Shaping an antibody against a prothrombin kringle domain

A tryptophan set between two aspartates marked the target site on a kringle domain of mouse prothrombin, the precursor of the clotting enzyme thrombin. The binder was an antibody Fv. All structures and binding effects described here were inferred by computation, not observed.

Target sequence: CLTERGRLYQGNLAVTTLGSPCLPWNSLPAKTLSKYQDFDPEVKLVENFCRNPDWDEEGAWCYVAGQPGDFEYCNLNY

Starting antibody: VH: QVQLQESGPGLVKPSETLSLTCTVSGFPIEYGYWHWVRQAPGKGLEWLGVIRYSGKTEYNTPFTSRLTISVDTSKNQFSLKLSSVTAADTAVYYCARGDISRRFHWGQGTLVTVSS VL: EIVLTQSPDFQSVTPKEKVTITCRASQSVDRDLHWYQQKPDQSPKLLIKHAKNLQSGIPSRFSGSGSGTDFTLTINSLEAEDAATYYCQQTDIIPPTFGQGTKLEIK

Computed backbone of the complex, before any changes:
């Protein structure tokens, strides 16, 4: 169990609990990329893997296809 | 599980400086953005400013000449000073933590009354 | 600065009815629009984040929709405890700004 709400997660899960594929962190529009300055710099945003860079209390997440800014949570407790 | 608690005097005289402290528990102040918001009686919410752990600040335009927000990482606290207050500064003052959506995790709020 | 305009300012509603509150932004805020509930003498409580994502612990009768400039908060079957003031907030552009509020009362 990830007691830090997925904050320390560095694995390769790239699908959300709803089954959506995660989008690559570096593929997003410039406006979304600009929000990364607000993230914990110790959380490395690698490829399209689920991460918790803003210490969300509901756990790790990723951006998904849809409207700009759409995101979904990932289930790290297998 | 993040908890924020405002503290400071509830009464401040006109022309003096309003000073408040927010104590943060359950979350290290090094990871986040720390906001002050106020709400005058019967009015809406008004964002005052934000500080990052590094000390970098941004203030809402009407407050840039009067407002100072500071952080003390050793105490896990951040603070507000608003100078030259008038009755218009009477409000409930909230501290808050921001996240990716910059949605707020709010403190309990503390009423500050500006009165002679 | 982005101005958020809520409608209505005030609504008196019968329990079990559907309530719709709107928030209109003066320019696009994408999905960075959030809804809060505030009861007297309490801090604002987050209901909906990123326009549509229900905050953990919030009853499913609350929902949100919209993107860009037009957003809606819906309460599908109003309960007596839902009497409160509701605010939208955008966080797309600093300064973050709030709507003027919508007060719901129970008939």
């Amino acid at each position: 169990c990830l007691t830090e709400r997925g904050r320390l997660y560095q694995g390769n899960l790239a699908v959300t609990t709803l089954g959506s594929p995660c989008l690559p962190w570096n593929s997003l529009p410039a406006k979304t990329l600009s929000k990364y300055q607000d993230f914990d710099p110790e959380v490395k945003l690698v490829e399209n893997f689920c991460r918790n860079p803003d210490w969300d209390e509901e756990g790790a997440w990723c951006y998904v296809a849809g409207q700009p800014g759409d995101f979904e949570y990932c289930n790290l407790n297998y | 599980q993040v908890q924020l608690q405002e503290s400071g005097p509830g009464l401040v005289k006109p022309s003096e400086t309003l000073s408040l402290t927010c104590t943060v528990s359950g979350f290290p102040i090094e990871y986040g953005y720390w906001h002050w918001v106020r709400q005058a009686p019967g009015k809406g919410l008004e964002w005052l400013g934000v500080i990052r752990y590094s000390g970098k600040t941004e203030y809402n335009t009407p407050f840039t000449s009067r407002l100072t927000i500071s952080v003390d990482t050793s105490k896990n606290q951040f603070s507000l000073k608003l100078s030259s207050v008038t009755a218009a500064d009477t409000a409930v003052y909230y501290c808050a933590r921001g996240d990716i959506s910059r949605r707020f995790h709010w403190g309990q709020g503390t009423l500050v009354t500006v009165s002679s | 600065e982005i101005v958020l305009t809520q409608s209505p300012d005030f609504q008196s509603v019968t329990p079990k009815e559907k309530v719709t509150i709107t928030c209109r932004a003066s320019q696009s805020v994408d999905r960075d629009l959030h809804w809060y509930q505030q009861k007297p003498d309490q801090s604002p409580k987050l209901l909906i984040k990123h326009a549509k994502n229900l905050q953990s612990g919030i009853p499913s009768r609350f929902s949100g929709s919209g993107s860009g400039t037009d957003f809606t908060l819906t309460i599908n079957s109003l309960e007596a405890e839902d009497a409160a003031t509701y605010y939208c907030q955008q966080t797309d552009i600093i300064p973050p700004t709030f709507g003027q509020g919508t007060k719901l009362e129970i008939k």

The prefixes H: and L: denote the antibody's heavy and light chains, each numbered sequentially, and target residues carry no prefix. In the starting model, the first heavy-chain loop rested on Trp55, the third lay against the acidic stretch from Asp54 to Glu58, and light-chain aspartates faced the helical residues Lys31 and Lys35.

The first candidate changed H:Tyr31 to Asn and L:Lys52 to Asn. Judged against the starting design, its predicted hold was looser, and it was dropped. The tyrosine had lain against Asp40 and Trp55, while the lysine had no lasting contact. Losing the ring may have mattered, but neither asparagine could be placed reliably.

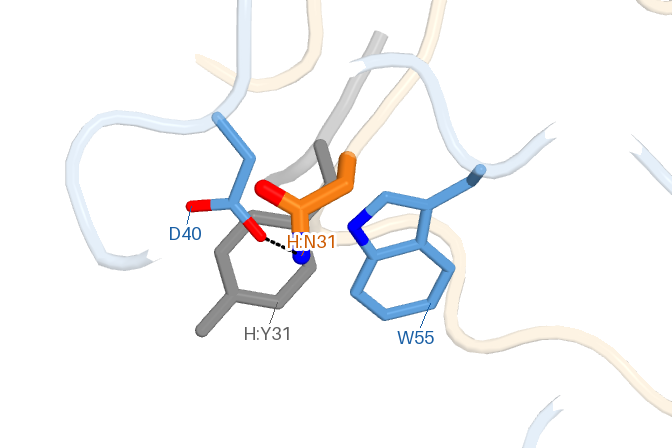
H:Tyr31 to Asn near Asp40 and Trp55, with the old side chain gray, the new one orange and target residues blue. In every panel, a dashed line is a polar contact in that particular model; the text counts only contacts that most of the models share.

The next candidate changed H:Pro28 to Val and H:His105 to Lys. In the prediction it looked like a slight improvement, and both mutations were kept. The new side chains only grazed Trp55 and Glu57, where the old ones had packed. Any benefit may have been indirect, since H:Ser101 gained a hydrogen bond to Lys35 and H:Arg103 a salt bridge to Glu57.

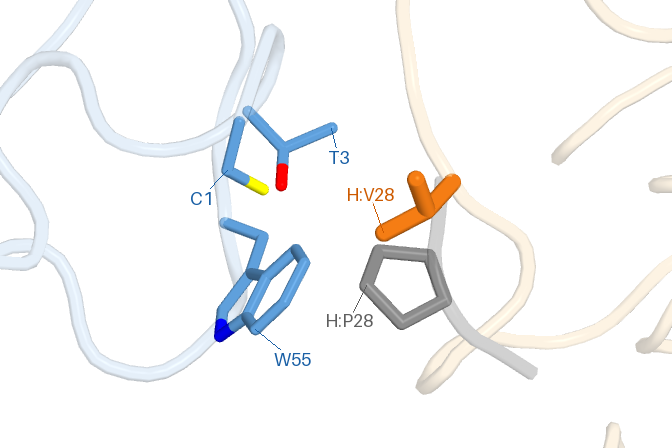
H:Pro28 to Val, with Cys1, Thr3 and Trp55.

With H:Arg102 to Lys and H:Arg103 to Gly, binding was expected to be better, and this became the best design so far. Like the arginine, H:Lys102 bridged Asp54 and Asp56 while lying against Trp61 and Phe71, a pocket whose acids and rings suit a positive charge on a long hydrocarbon stem. The glycine gave up the Glu57 salt bridge, but the antibody shifted and the H:Val2 backbone hydrogen-bonded to that glutamate. Either lysine's fit or glycine's flexibility could have helped.

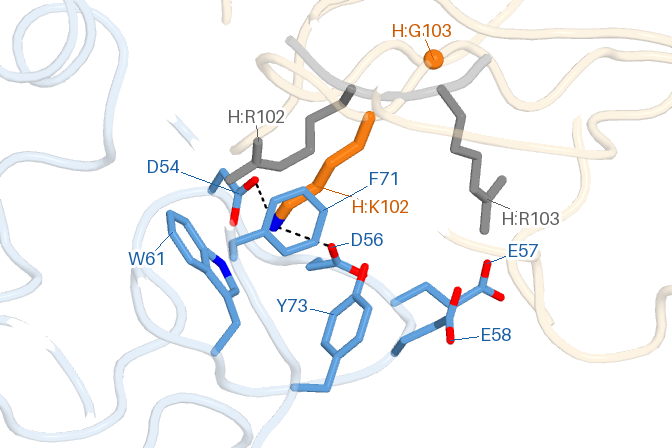
H:Arg102 to Lys and H:Arg103 to Gly, with Asp54, Asp56, Glu57, Trp61 and Phe71.

For H:Ser101 to Glu with L:His50 to Ile, predicted affinity was similar to that of the best design so far, which stayed in place. The glutamate turned a hydrogen bond with Lys35 into a salt bridge. The isoleucine still touched Phe71 but lacked the histidine's hydrogen bonds to Asp70 and the Gly69 backbone, so gain and loss may have cancelled.

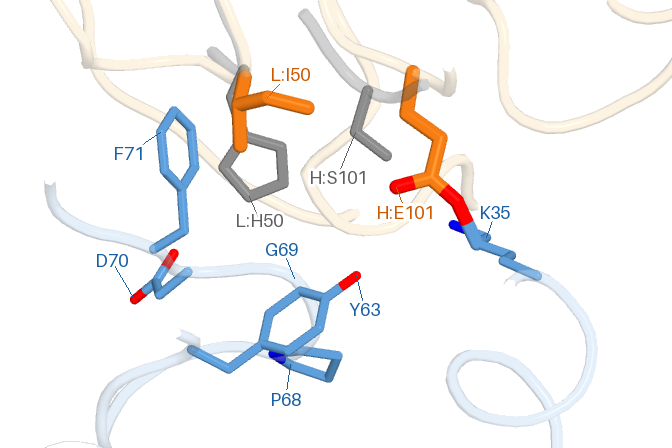
L:His50 to Ile and H:Ser101 to Glu, with Lys35, Gly69, Asp70 and Phe71.

After H:Asp99 to Pro, H:Ile100 to Leu and L:Asp30 to Phe, the antibody was predicted to bind slightly better, and all three were carried forward. Proline packed against Asp54 and removed a negative charge beside Asp54 and Asp56, plausibly easing repulsion. Leucine lost the isoleucine's contacts with Lys35, Asp38 and Phe39. Phenylalanine gave up a salt bridge to Lys31 but lay along that lysine and Pro68.

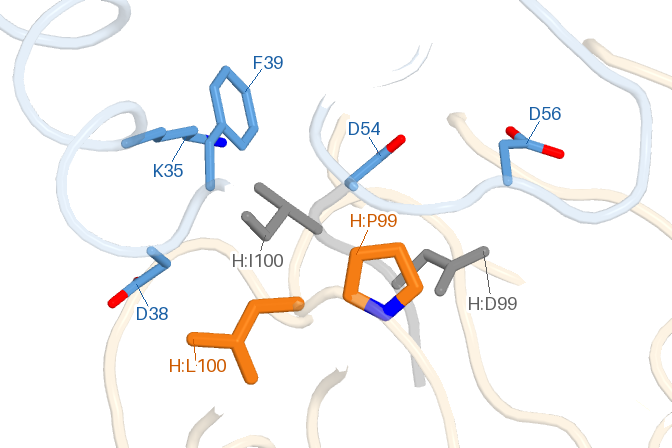
H:Ile100 to Leu and H:Asp99 to Pro, with Lys35, Asp38, Phe39, Asp54 and Asp56.

H:Tyr53 to Ile, H:Pro99 to Lys and H:Lys102 to Arg together brought a decline in computed affinity and were discarded. Arginine kept the pocket contacts, and the new lysine hydrogen-bonded to the Asp54 backbone. However, isoleucine lost the tyrosine's contact with Pro41, H:Phe27 left Trp55, and H:Tyr33 released the Asp38 backbone. The cost may therefore have arisen outside the pocket.

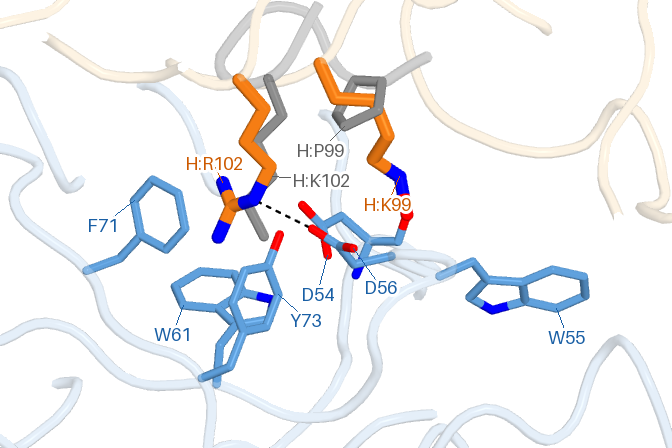
H:Lys102 to Arg and H:Pro99 to Lys, with Asp54, Asp56, Trp61 and Phe71.

Another candidate combined H:Val28 to Pro, H:Pro99 to Met and L:Phe30 to Asp. Against the best design so far, its modelled hold was neither firmer nor looser, and it was not adopted. Proline touched Trp55 as valine had, methionine reached Phe39 as well as Asp54, and aspartate traded packing for the Lys31 salt bridge. These positions seemed to allow alternatives.

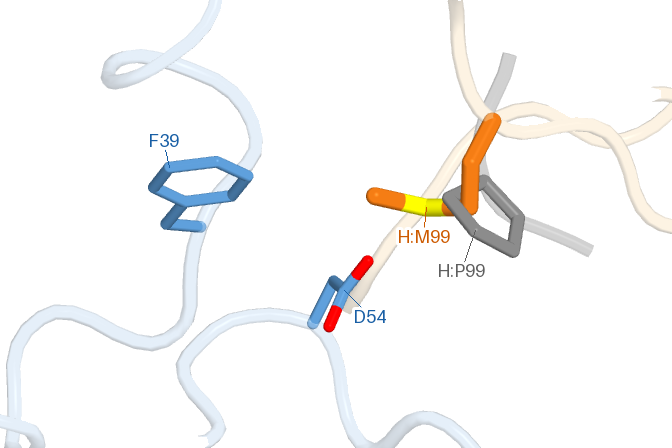
H:Pro99 to Met, with Phe39 and Asp54.

H:Lys102 to Asn with L:Asp32 to Gln looked, in the prediction, like a large step backward and was rejected. The short, neutral asparagine hydrogen-bonded to Asp54 but lost the salt bridges and aromatic contacts of the pocket. Glutamine touched Lys35 without pairing charges. Emptying the pocket was a plausible cause, although the two losses could not be separated.

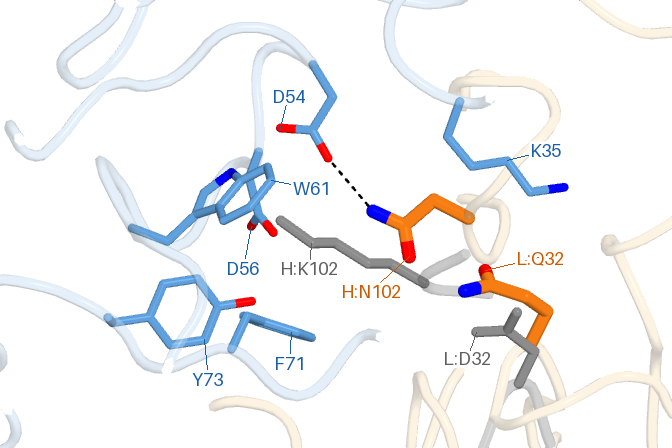
H:Lys102 to Asn and L:Asp32 to Gln, with Lys35, Asp54, Asp56, Trp61 and Phe71.

With H:Lys105 to His and L:Phe30 to Asp, binding was expected to be comparable, and neither mutation was kept. H:Lys105 had by now formed a salt bridge with Glu57, which histidine merely brushed. Aspartate paired with Lys31 in place of the ring's packing, and H:Lys56 gained a bridge to Asp38, perhaps balancing the losses.

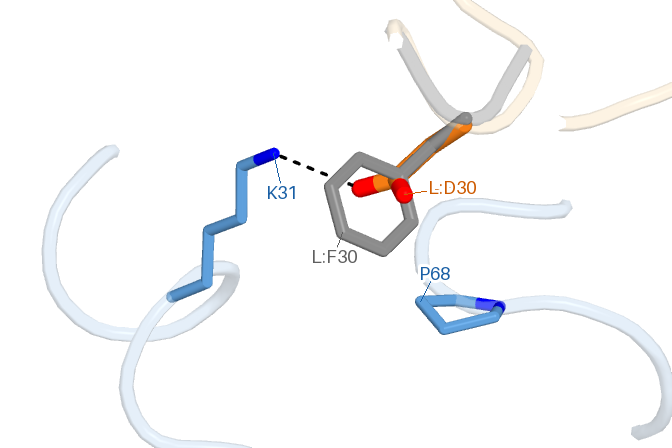
L:Phe30 to Asp, with Lys31 and Pro68.

For H:Val28 to Pro with L:Asp32 to Tyr, predicted affinity was higher, making this the best design so far. Proline lost the valine's contact with Trp55. Tyrosine packed against Lys35 where aspartate had formed a salt bridge, while L:Asp92 took over that bridge and added a backbone hydrogen bond. Lysine offers both a hydrocarbon stem and a charged tip, and giving each a partner may explain the gain.

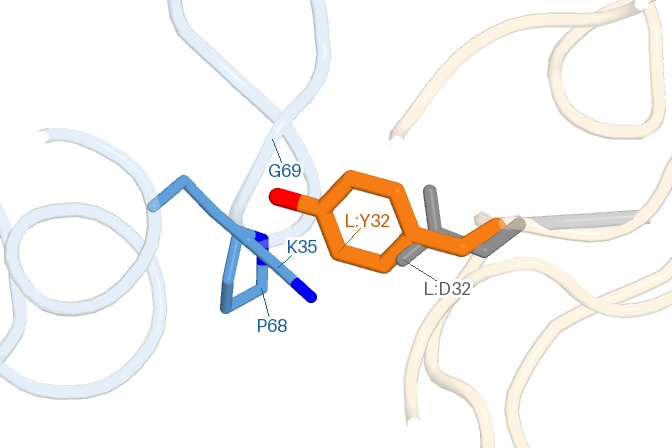
L:Asp32 to Tyr, with Lys35, Pro68 and Gly69.

After H:Glu58 to Tyr and H:Ser101 to Arg, the antibody was predicted to bind far worse, and the pair was dropped. Neither old residue had a steady contact at this stage. The tyrosine scarcely reached Tyr36, and the arginine only skimmed Leu33 and Gln37. The antibody shifted and H:Tyr33 lost its packing and backbone bond at Asp38, suggesting that the added bulk disturbed the existing fit.

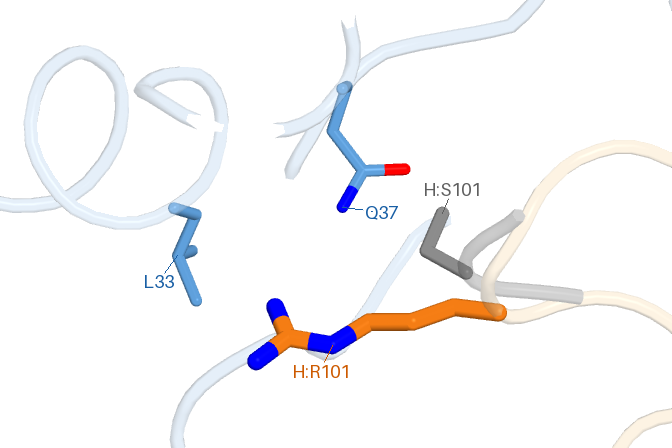
H:Ser101 to Arg, with Leu33 and Gln37.

L:Phe30 to Glu and L:Tyr32 to Asp produced a decline in computed affinity and were set aside. The acids formed salt bridges with Lys31 and Lys35, respectively, but ring packing on Pro68 and Lys35 disappeared, and L:Asp92 let go of Lys35. Simply matching each lysine with an acid appeared less favorable than combining rings with a nearby charge.

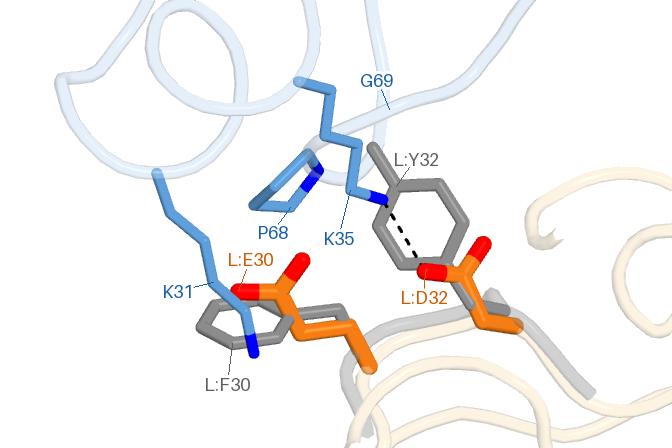
L:Phe30 to Glu and L:Tyr32 to Asp, with Lys31, Lys35 and Pro68.

The following candidate carried H:Pro99 to Met, H:Lys102 to Leu and L:Phe30 to Glu. Its modelled hold was looser than that of the best design so far, which was retained. Methionine added contacts with Asp38 and Phe39, and glutamate paired with Lys31 but left Pro68. Leucine touched Asp54 without the lysine's salt bridges or ring contacts, suggesting that hydrocarbon alone did not satisfy the pocket.

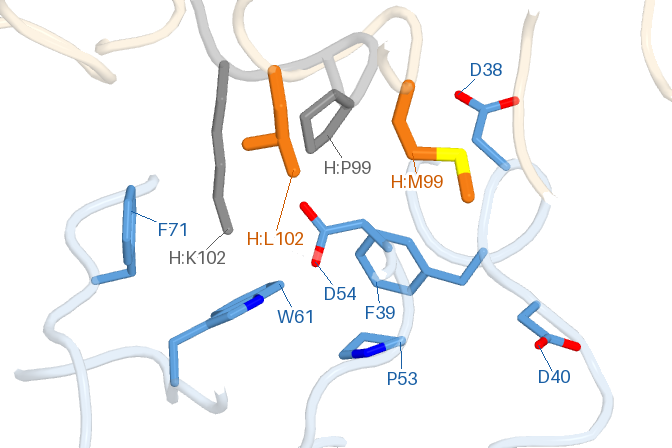
H:Pro99 to Met and H:Lys102 to Leu, with Asp38, Phe39, Asp54, Trp61 and Phe71.

H:Arg52 to His, H:Leu100 to Arg and H:Lys102 to Tyr looked like a step backward in predicted binding and were not kept. Histidine lost the Asp38 salt bridge, but the new arginine supplied one where leucine had come to rest. Tyrosine packed against Phe39, Trp61 and Phe71 without bridging Asp54 and Asp56, which again pointed to the missing positive charge.

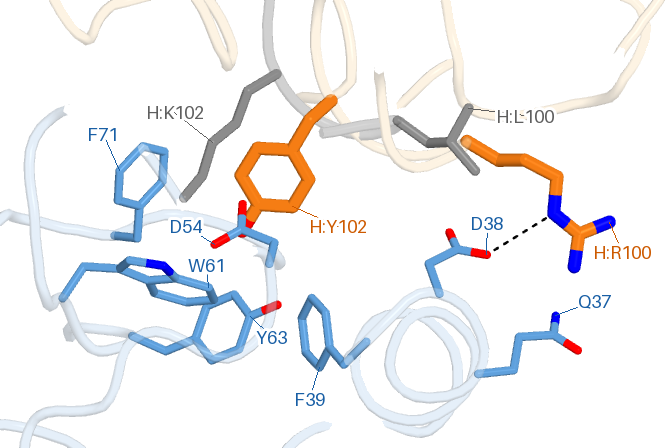
H:Lys102 to Tyr and H:Leu100 to Arg, with Asp38, Phe39, Asp54, Trp61 and Phe71.

When H:Lys105 to His and L:Phe30 to Asp recurred, now alongside L:Tyr32, binding was again expected to be comparable, and the best design so far stood. Histidine replaced the Glu57 salt bridge with a hydrogen bond and packing, while H:Arg97 gained a bridge there. Aspartate paired with Lys31 and gave up Pro68. The exchanges appeared roughly even.

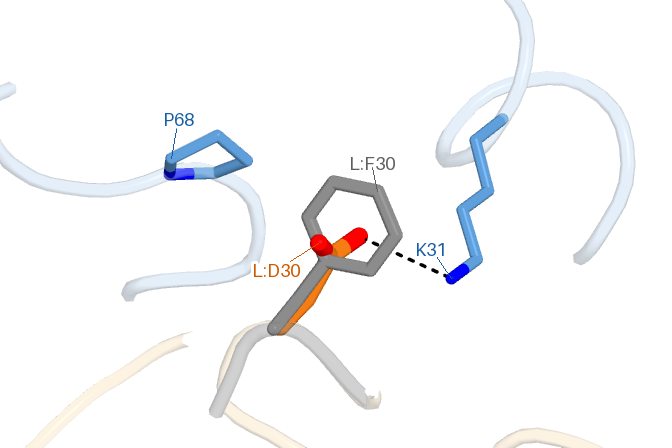
L:Phe30 to Asp beside Lys31 and Pro68.

For H:Leu100 to Tyr with L:Phe30 to Trp, predicted affinity was lower, and the candidate was discarded. Tryptophan touched Lys31 and Pro68 just as phenylalanine had. Tyrosine made only glancing contact with Asp38, where leucine had packed, and H:Tyr33 also lost its packing there. A poorer fit around Asp38 was one possible explanation.

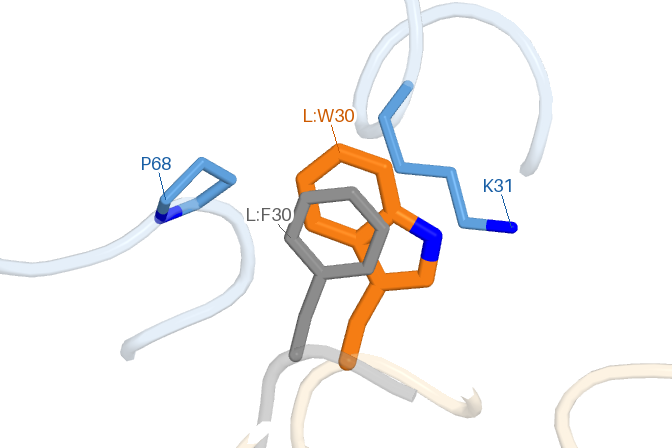
L:Phe30 to Trp, with Lys31 and Pro68.

After H:Tyr31 to Gln and L:Asp92 to Trp, the antibody was predicted to bind worse, and neither mutation was adopted. Glutamine preserved contact with Trp55, although H:Phe27 lost it. Tryptophan settled against Leu33 and Tyr36, abandoning the aspartate's salt bridges to Lys31 and Lys35. The new packing probably did not repay the lost charge pairing.

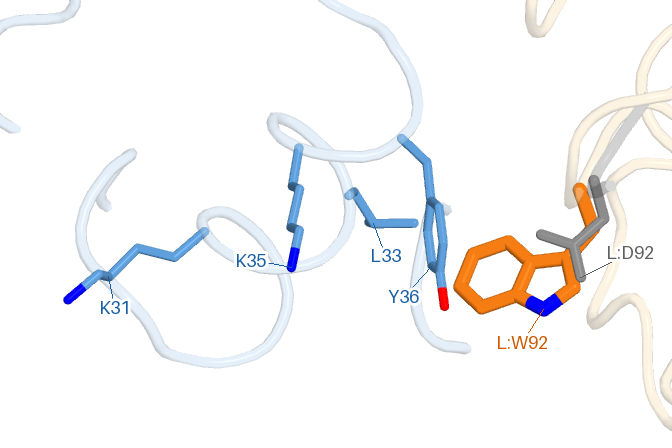
L:Asp92 to Trp, with Lys31, Leu33, Lys35 and Tyr36.

H:Tyr31 to Trp and L:Tyr32 to Ile gave a large decline in computed affinity and were rejected. The tryptophan lay on Pro41 instead of Trp55, and isoleucine left Lys35 and hardly reached Leu33. The whole antibody shifted, perhaps because supports on both chains were lost at once.

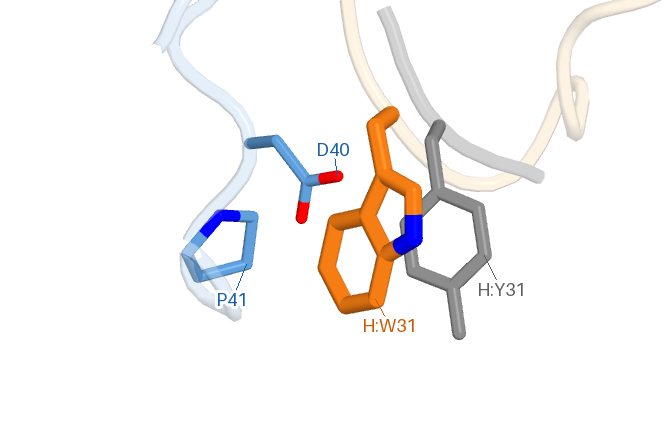
H:Tyr31 to Trp near Asp40 and Pro41, with the old antibody laid onto the new pose.

The best design overall was thus the one reached by H:Val28 to Pro and L:Asp32 to Tyr. With H:Pro28 restored, it differed from the start by H:Pro99, H:Leu100, H:Lys102, H:Gly103, H:Lys105, L:Phe30 and L:Tyr32. Its predicted binding was far better than the starting antibody's, with moderate confidence in the modelled interface.

Final antibody: VH: QVQLQESGPGLVKPSETLSLTCTVSGFPIEYGYWHWVRQAPGKGLEWLGVIRYSGKTEYNTPFTSRLTISVDTSKNQFSLKLSSVTAADTAVYYCARGPLSKGFKWGQGTLVTVSS VL: EIVLTQSPDFQSVTPKEKVTITCRASQSVFRYLHWYQQKPDQSPKLLIKHAKNLQSGIPSRFSGSGSGTDFTLTINSLEAEDAATYYCQQTDIIPPTFGQGTKLEIK

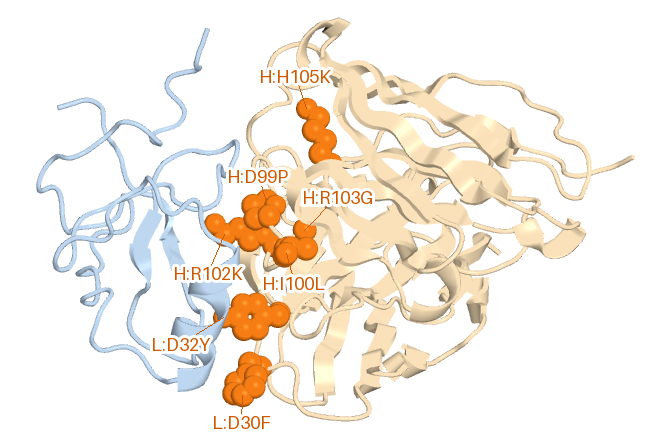
The final complex, with the target pale blue, the antibody pale orange and side chains that differ from the start as orange spheres.

Because mutations always came in groups, the target's preferences remained inferences. The predictions most consistently favored a long, positive side chain such as H:Lys102 in the pocket formed by Asp54, Asp56, Trp61 and Phe71, as every candidate with a neutral residue there fared worse. Nearby, they favored an uncharged residue such as H:Pro99 against Asp54, and H:Gly103 in company with the lysine. At the target's helical lysines they favored a ring and an acid together, with L:Tyr32 along Lys35 and L:Asp92 pairing with Lys31 and Lys35.

Around these, the favored interface placed the rings of H:Phe27 and H:Tyr31 on Trp55, H:Tyr33 and H:Arg52 on Asp38, and H:Tyr53 on Pro41, while L:Arg31 and L:Lys49 met Asp70 and Glu58. L:Phe30 and H:Lys105 were more negotiable, since aspartate and histidine together served about as well. The predictions argued against removing the pocket's charge or the acid of L:Asp92, replacing the contacting tyrosines, and adding bulk at H:Leu100 or H:Ser101.